Student: Which surface of the target, a DUF1659 domain-containing protein from Eubacteriaceae, does this nanobody cover? I number each chain sequentially, without an antibody scheme.

Target: MAVEQTVITTKMVLKNDMGVNEKGIPVVKSKSYNNIDPLSANADVYDAAQLIAGVQVNPLLDVHKVEESVLTNVL

Starting nanobody: QVQLVESGGGLVQAGGSLRLSCAASRRIPGLYFEAWFRQAPGKEREFVAKIVASNGSATYGDSVKGRFTISRDKGKNTVYLQMDSLKPEDTAVYYCAAFADSYDDSYLGLKSYWGQGTQVTVSS

In silico complex, binder last:
Amino acid sequence: MAVEQTVITTKMVLKNDMGVNEKGIPVVKSKSYNNIDPLSANADVYDAAQLIAGVQVNPLLDVHKVEESVLTNVL
Amino acid sequence: QVQLVESGGGLVQAGGSLRLSCAASRRIPGLYFEAWFRQAPGKEREFVAKIVASNGSATYGDSVKGRFTISRDKGKNTVYLQMDSLKPEDTAVYYCAAFADSYDDSYLGLKSYWGQGTQVTVSS
Repeated sequence: MAVEQTVITTKMVLKNDMGVNEKGIPVVKSKSYNNIDPLSANADVYDAAQLIAGVQVNPLLDVHKVEESVLTNVL
Repeated sequence: QVQLVESGGGLVQAGGSLRLSCAASRRIPGLYFEAWFRQAPGKEREFVAKIVASNGSATYGDSVKGRFTISRDKGKNTVYLQMDSLKPEDTAVYYCAAFADSYDDSYLGLKSYWGQGTQVTVSS
């Protein structure tokens, strides 16, 4: 038995500070960008997120990379 | 389990100063914001100040802007509220709060942690 992992989808998620609501509670907005090349370097994904953030009104808090993989027995 | 503990409250004359501290019992994973709220008797809880954990950017409620300063010490898991030019209307229980990524939820979900509060009383 030889189980291999293959990343089949990758997305990046930008988390933005939306300020506070009328009761003063902080609000965070998540925006997903699907169809990120799974072979992209983490630095390139981060740089792309920073370029988007540079033209956004609401400040970027962090960037998430979300990967989905399939496990396959290749024997 | 994370606990937030406020300290530094007390009685002060109008025009005076106090510094509140809030220590977290351990590091909070995914921490985005630390904040102070206050509640006077018979009134709704009011936003006082918020600080972004990653870069120190601060936001203030209109009633305290220019008089209060929020800051944090990353090494001690501690957030501070410096309160200057205190007025009787600043009298309240002050609550420390922390807001972190919930990881389970949609983009609107935050996990919140609250302290038990510390009394600040400003006499005229």

Tutor: Mostly strands, where the target's I25, P26, V28 and L61 offer nonpolar surface near charged K15, D17, K29 and D62. All structures and binding outcomes here are computed, not measured.

Student: The first step is Y32Q/Y107Q. The binder's Y32, in CDR1, lies against the target's L61 and D62, hydrogen-bonding to D62, while Y107 in CDR3 rests on K29. Can this variant out-bind the starting design?

Tutor: No, it is predicted to fall short. Q32 keeps the hydrogen bond but loses the packing, and Q107 has no lasting contact. Losing either ring could be responsible.

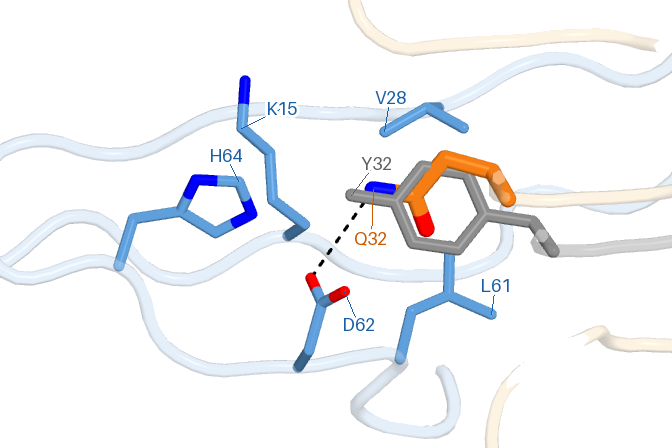
Y32Q near the target's L61 and D62, with the old side chain gray, the new one orange and target residues blue. Only one of the repeated predictions is pictured each time, with dashes for its possible hydrogen bonds; the text counts only contacts that most of the models share.

Student: The binder's L110, in CDR3, sits against the target's P26 and V28. Is L110M expected to enhance or reduce affinity?

Tutor: It is expected to do neither. Methionine covers the same pair, so another flexible nonpolar side chain apparently serves. L110 stays.

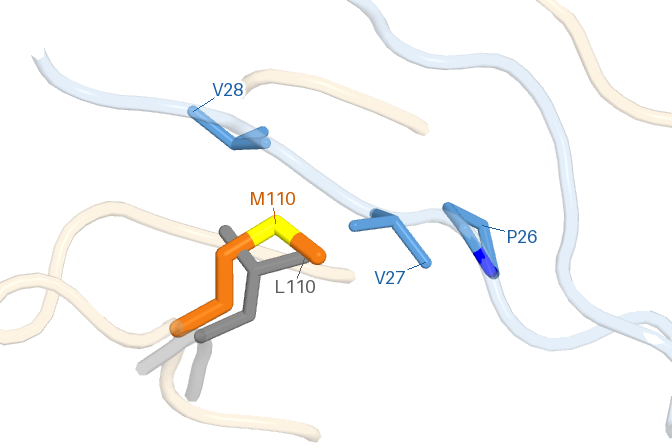
L110M beside the target's P26 and V28.

Student: Should Y107F, removing the hydroxyl from the ring on the target's K29, be considered a gain-of-binding variant?

Tutor: No, predicted binding is neutral. F107 only grazes the target's S30, and the binder's Y103 leaves H64, suggesting that neither original contact matters much.

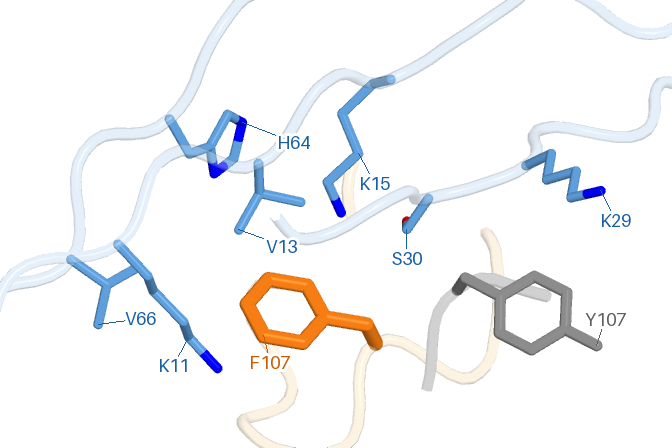
Y107F near the target's K29 and S30.

Student: F33 in CDR1 touches the target's D17, P26, V28 and L61. Can F33K/Y107F out-bind the starting design?

Tutor: No, it falls far short in the prediction, with no reliable binding pose. Since Y107F alone is neutral, the lysine is the likely cause.

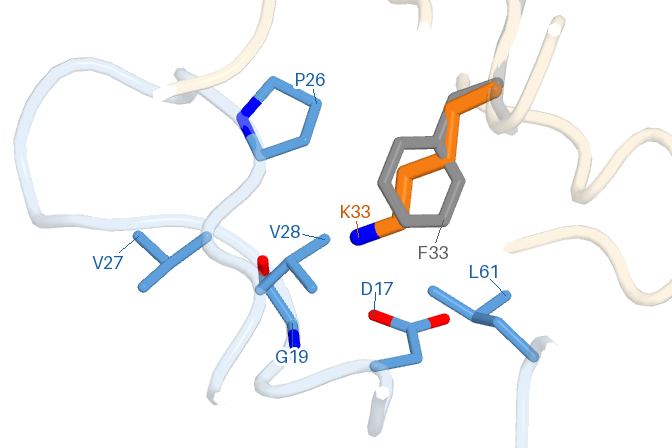
F33K laid onto the earlier pose, near the target's D17, P26, V28 and L61.

Student: And F33R alone, at that same patch: enhancing or reducing?

Tutor: It is expected to be strongly reducing, again without a dependable pose. Although the target's D17 is nearby, a charged side chain probably suits the surrounding nonpolar residues poorly.

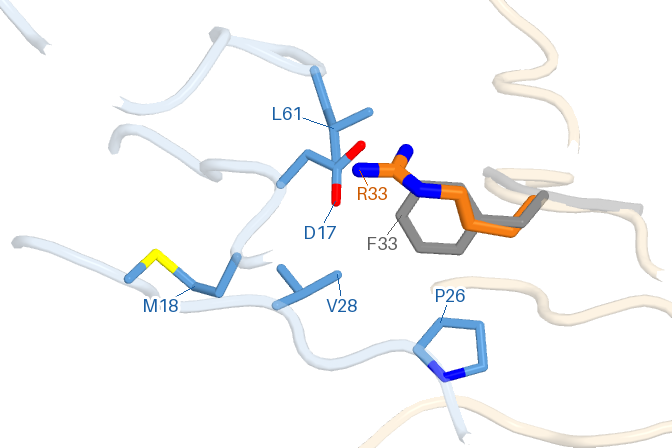
F33R laid onto the earlier pose, near the target's D17, P26, V28 and L61.

Student: In CDR3, Y103 leans on the target's H64, and D105 has no consistent partner. Is Y103G/D105P a gain-of-binding variant?

Tutor: Yes, it gains predicted binding and becomes the best design so far. Neither new residue steadily touches the target, but the binder's Y32 reaches V28, F99 reaches I25, and D101 no longer sits near the like-charged D62. Glycine and proline may reshape the loop, though their effects can't be separated.

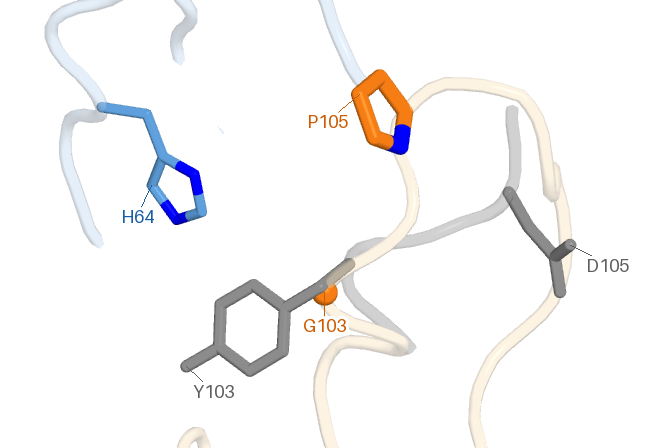
Y103G/D105P near the target's H64.

Student: On that design, CDR3's F99 covers the target's I25 and P26, and L110 covers P26 and V28. Can F99V/L110Y out-bind it?

Tutor: No, it is predicted to fall far short, and its placement is uncertain. Shrinking one side chain while enlarging the other may spoil the fit around P26.

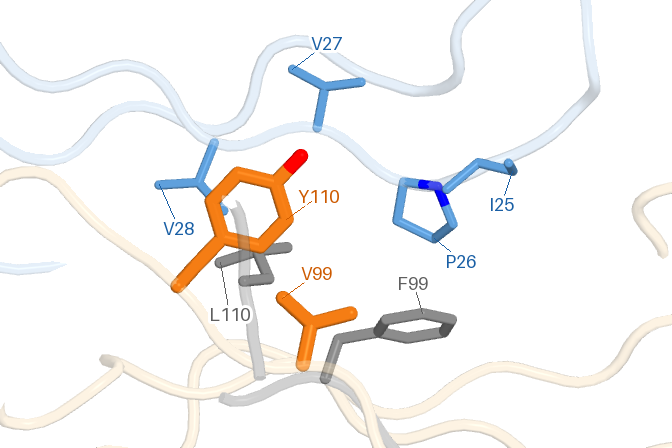
F99V/L110Y beside the target's I25, P26 and V28.

Student: The binder's Y107 now has no stable contact. Which way is Y107S expected to move affinity?

Tutor: Neither way, in the prediction, so it isn't kept. Serine just brushes the target's S30, and the recently gained contacts with V28 and I25 lapse. The ring seems dispensable.

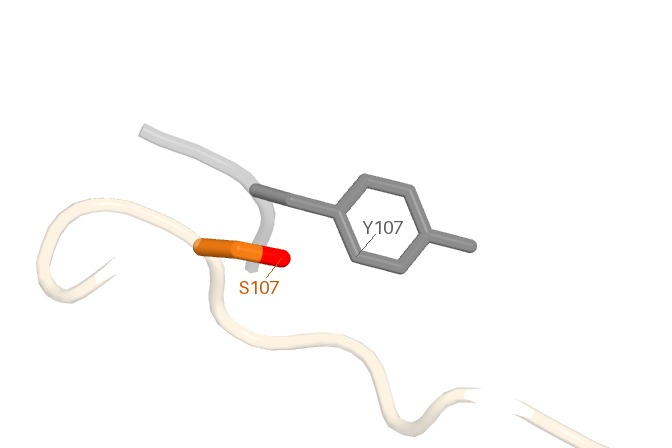
Y107S, with no target residue close enough to draw.

Student: K50 in CDR2 forms a salt bridge with the target's D17 and touches P26, which L110 also contacts, along with V28. Does K50T/L110Y gain binding?

Tutor: No, it loses a great deal of predicted binding, and no convincing pose emerges. Threonine can't supply the charge, and tyrosine may be too bulky. Both variants with L110Y fare badly, but neither isolates it.

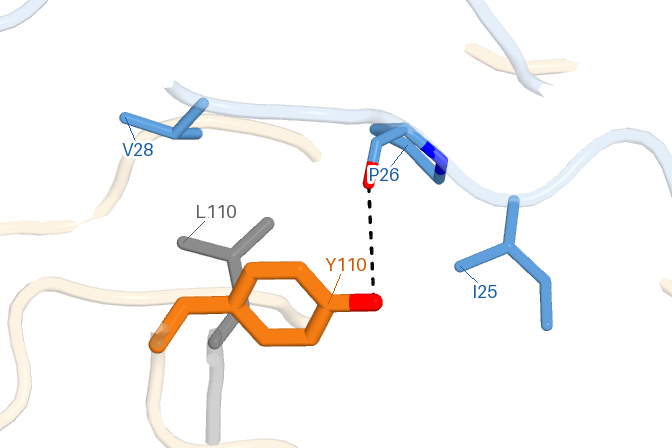
L110Y beside the target's I25, P26 and V28.

Student: L108 in CDR3 makes no steady contact. Can L108D out-bind the best design so far?

Tutor: Yes, it is predicted to, and it is carried forward. D108 lies against the target's K29, forms a salt bridge with it, and hydrogen-bonds to S30's backbone and side chain. The binder's D104 and P105 gain backbone hydrogen bonds to K15, and P105 meets V66. A short polar side chain seems to anchor the loop.

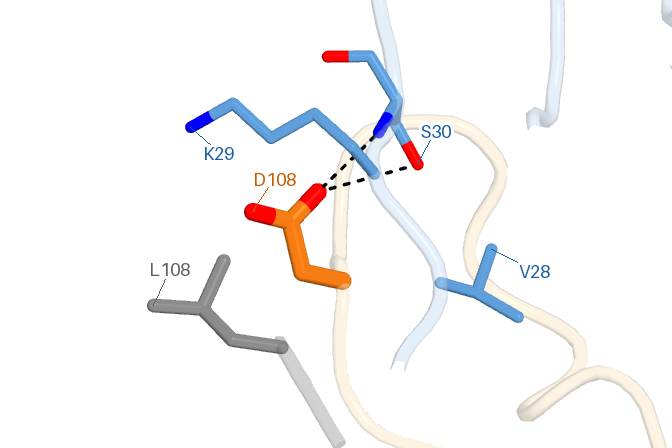
L108D beside the target's K29 and S30.

Student: Is F33I, replacing the ring against the target's D17, P26, V28 and L61, enhancing or reducing?

Tutor: It is expected to be reducing. Isoleucine reaches only P26. Being nonpolar is apparently insufficient, and the ring's breadth is probably needed to span the patch.

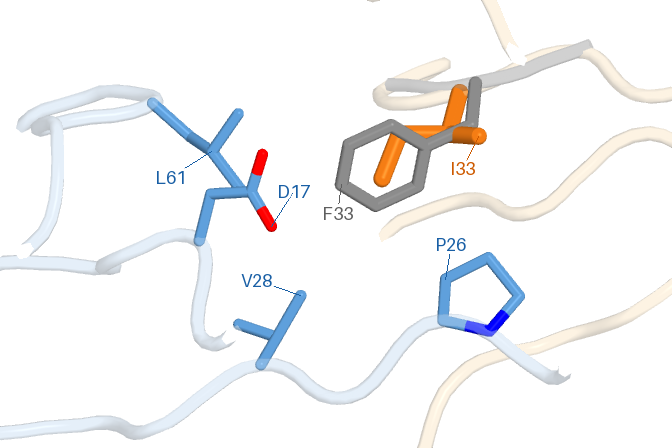
F33I amid the target's D17, P26, V28 and L61.

Student: The binder's Y32 still touches the target's L61 and D62, with a hydrogen bond to D62. Should Y32V count as a gain in binding?

Tutor: No, the modelled complex loses binding. Valine retains only L61, and new contacts from CDR2 to L61 don't appear to compensate. Tyrosine probably suits this spot by combining packing with a polar tip.

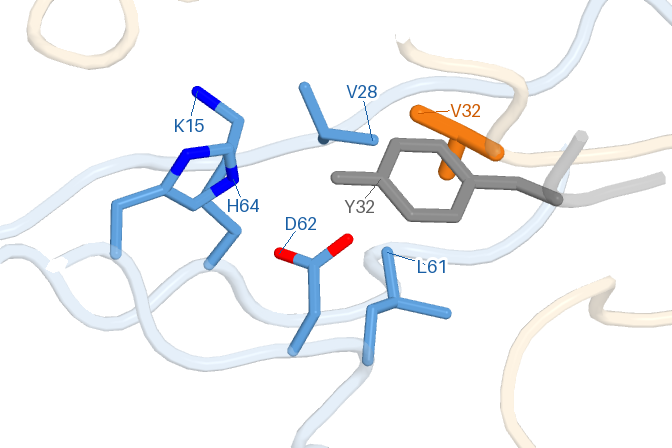
Y32V near the target's L61 and D62.

Student: Y32L/D108L alters that same tyrosine and the aspartate bound to the target's K29 and S30. Can it out-bind the best design so far?

Tutor: No, the prediction puts it far behind. L32 only skims V28 and D62, L108 has no lasting contact, and the binder's D104 and P105 release K15. Both replacements remove hydrogen bonds, so both may contribute.

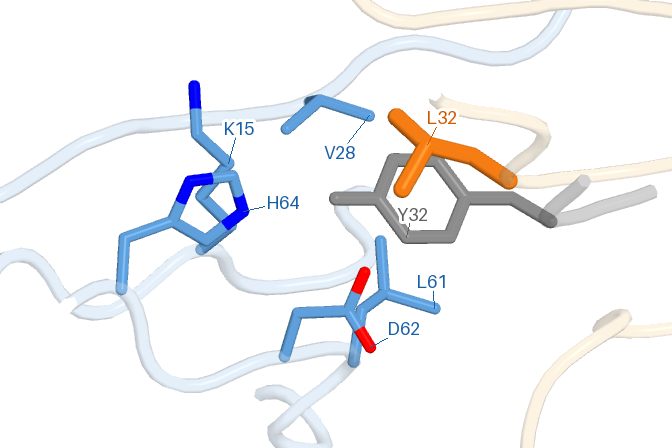
Y32L near the target's V28, L61 and D62.

Student: The backbone of the binder's Y107 now hydrogen-bonds to the target's K15 and S30, while D108 holds K29 and S30. Is Y107S/D108N enhancing or reducing?

Tutor: It is expected to be enhancing, and becomes the best design so far. S107 keeps those backbone bonds. N108 gives up the salt bridge but retains K29 packing and the bond to S30's backbone, and the binder's Y32 adds a hydrogen bond to H64. The contacts don't clearly explain the gain, and neither replacement earns sole credit.

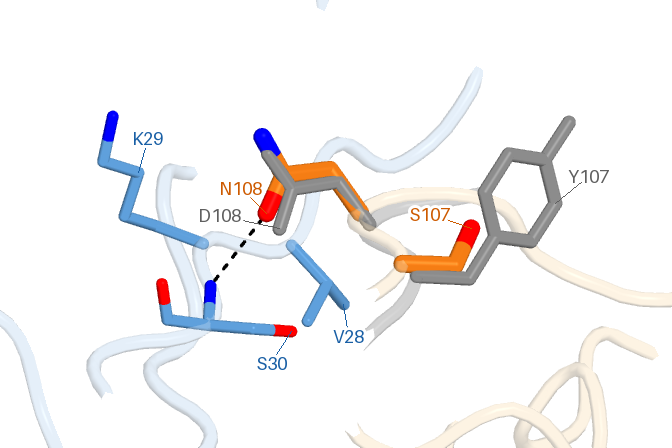
Y107S/D108N near the target's V28, K29 and S30.

Student: Y32 now touches the target's K15 and L61 and hydrogen-bonds to D62 and H64. CDR3's S106 hydrogen-bonds to K11. Does Y32H/S106R gain binding?

Tutor: No, it loses predicted binding. Histidine keeps only L61, and arginine puts a positive charge near K11. Lost bonds and repulsion are both plausible causes.

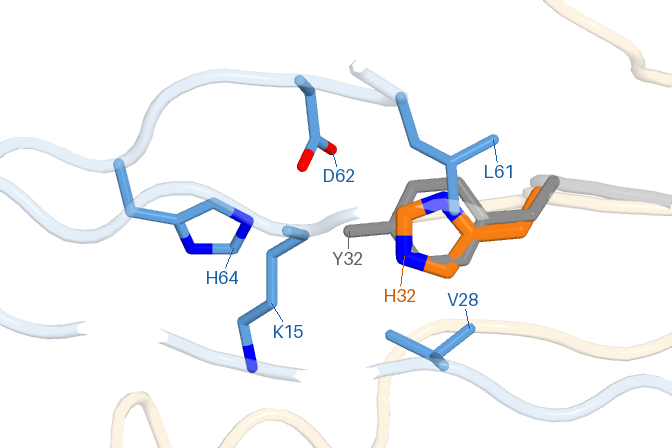
Y32H near the target's K15, L61, D62 and H64.

Student: Can Y32L/S107I out-bind the best design so far? It changes that tyrosine and the serine whose backbone binds the target's K15 and S30.

Tutor: No, it is predicted to fall far short. L32 touches L61 and D62 without hydrogen bonding, I107 loses S30, and the binder's P105 and S106 lose their bonds to K15 and K11. Branched isoleucine may distort the loop, compounding the tyrosine's loss.

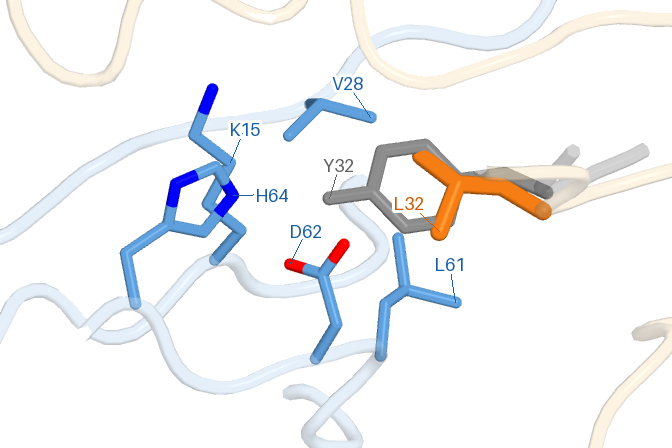
Y32L near the target's K15, L61, D62 and H64.

Student: N108 rests on the target's K29 and bonds to S30's backbone, while S112 in CDR3 has no regular partner. Is N108D/S112E enhancing or reducing?

Tutor: It is expected to be neither, so it isn't adopted. D108 restores the salt bridge, E112 scarcely meets I25, and the binder's D104 loses its bond to K15. The charge at 108 seems optional.

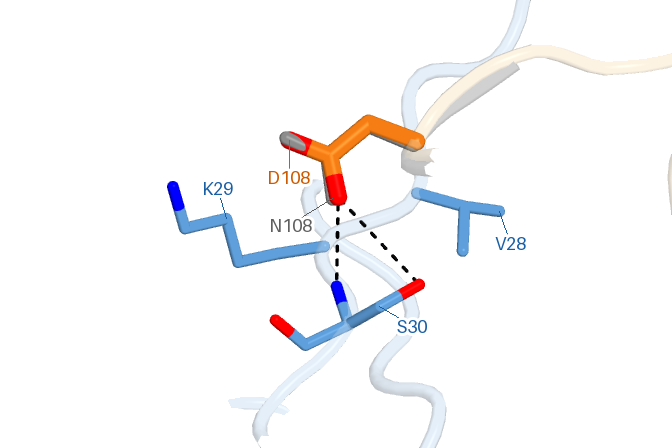
N108D beside the target's K29 and S30.

Student: Which design is best overall?

Tutor: The one carrying Y103G/D105P/Y107S/L108N, with a confidently modelled interface and far better predicted binding than the start.

Its sequence: QVQLVESGGGLVQAGGSLRLSCAASRRIPGLYFEAWFRQAPGKEREFVAKIVASNGSATYGDSVKGRFTISRDKGKNTVYLQMDSLKPEDTAVYYCAAFADSGDPSSNGLKSYWGQGTQVTVSS

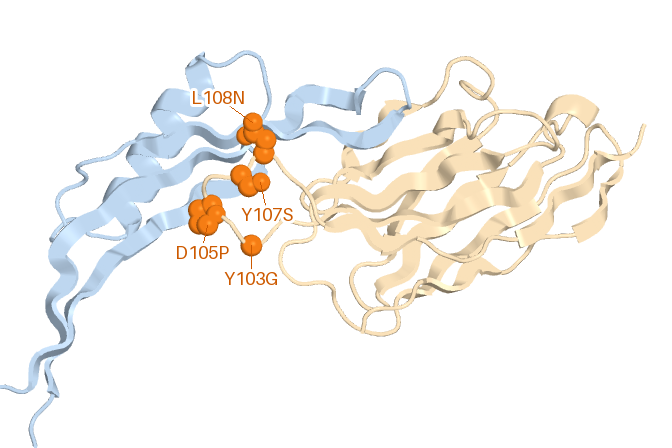
The final complex, with the target pale blue, the binder pale orange and side chains differing from the start as orange spheres.

Student: So what does this target want from a binder?

Tutor: The predictions favor phenylalanine at binder position 33, spanning the target's P26, V28 and L61, and tyrosine at 32, bonding to D62 and H64. Leucine or methionine suits 110. F99 over I25 and K50 paired with D17 look worth keeping, though each is changed only alongside L110Y.

In CDR3, they favor G103 with P105, serine at 106 and 107, and asparagine or aspartate at 108, a combination that lets the loop hydrogen-bond to the target's K11, K15 and S30. They disfavor positive or smaller side chains at 33 and losing Y32. Less certainly, they argue against tyrosine at 110, arginine at 106 and isoleucine at 107.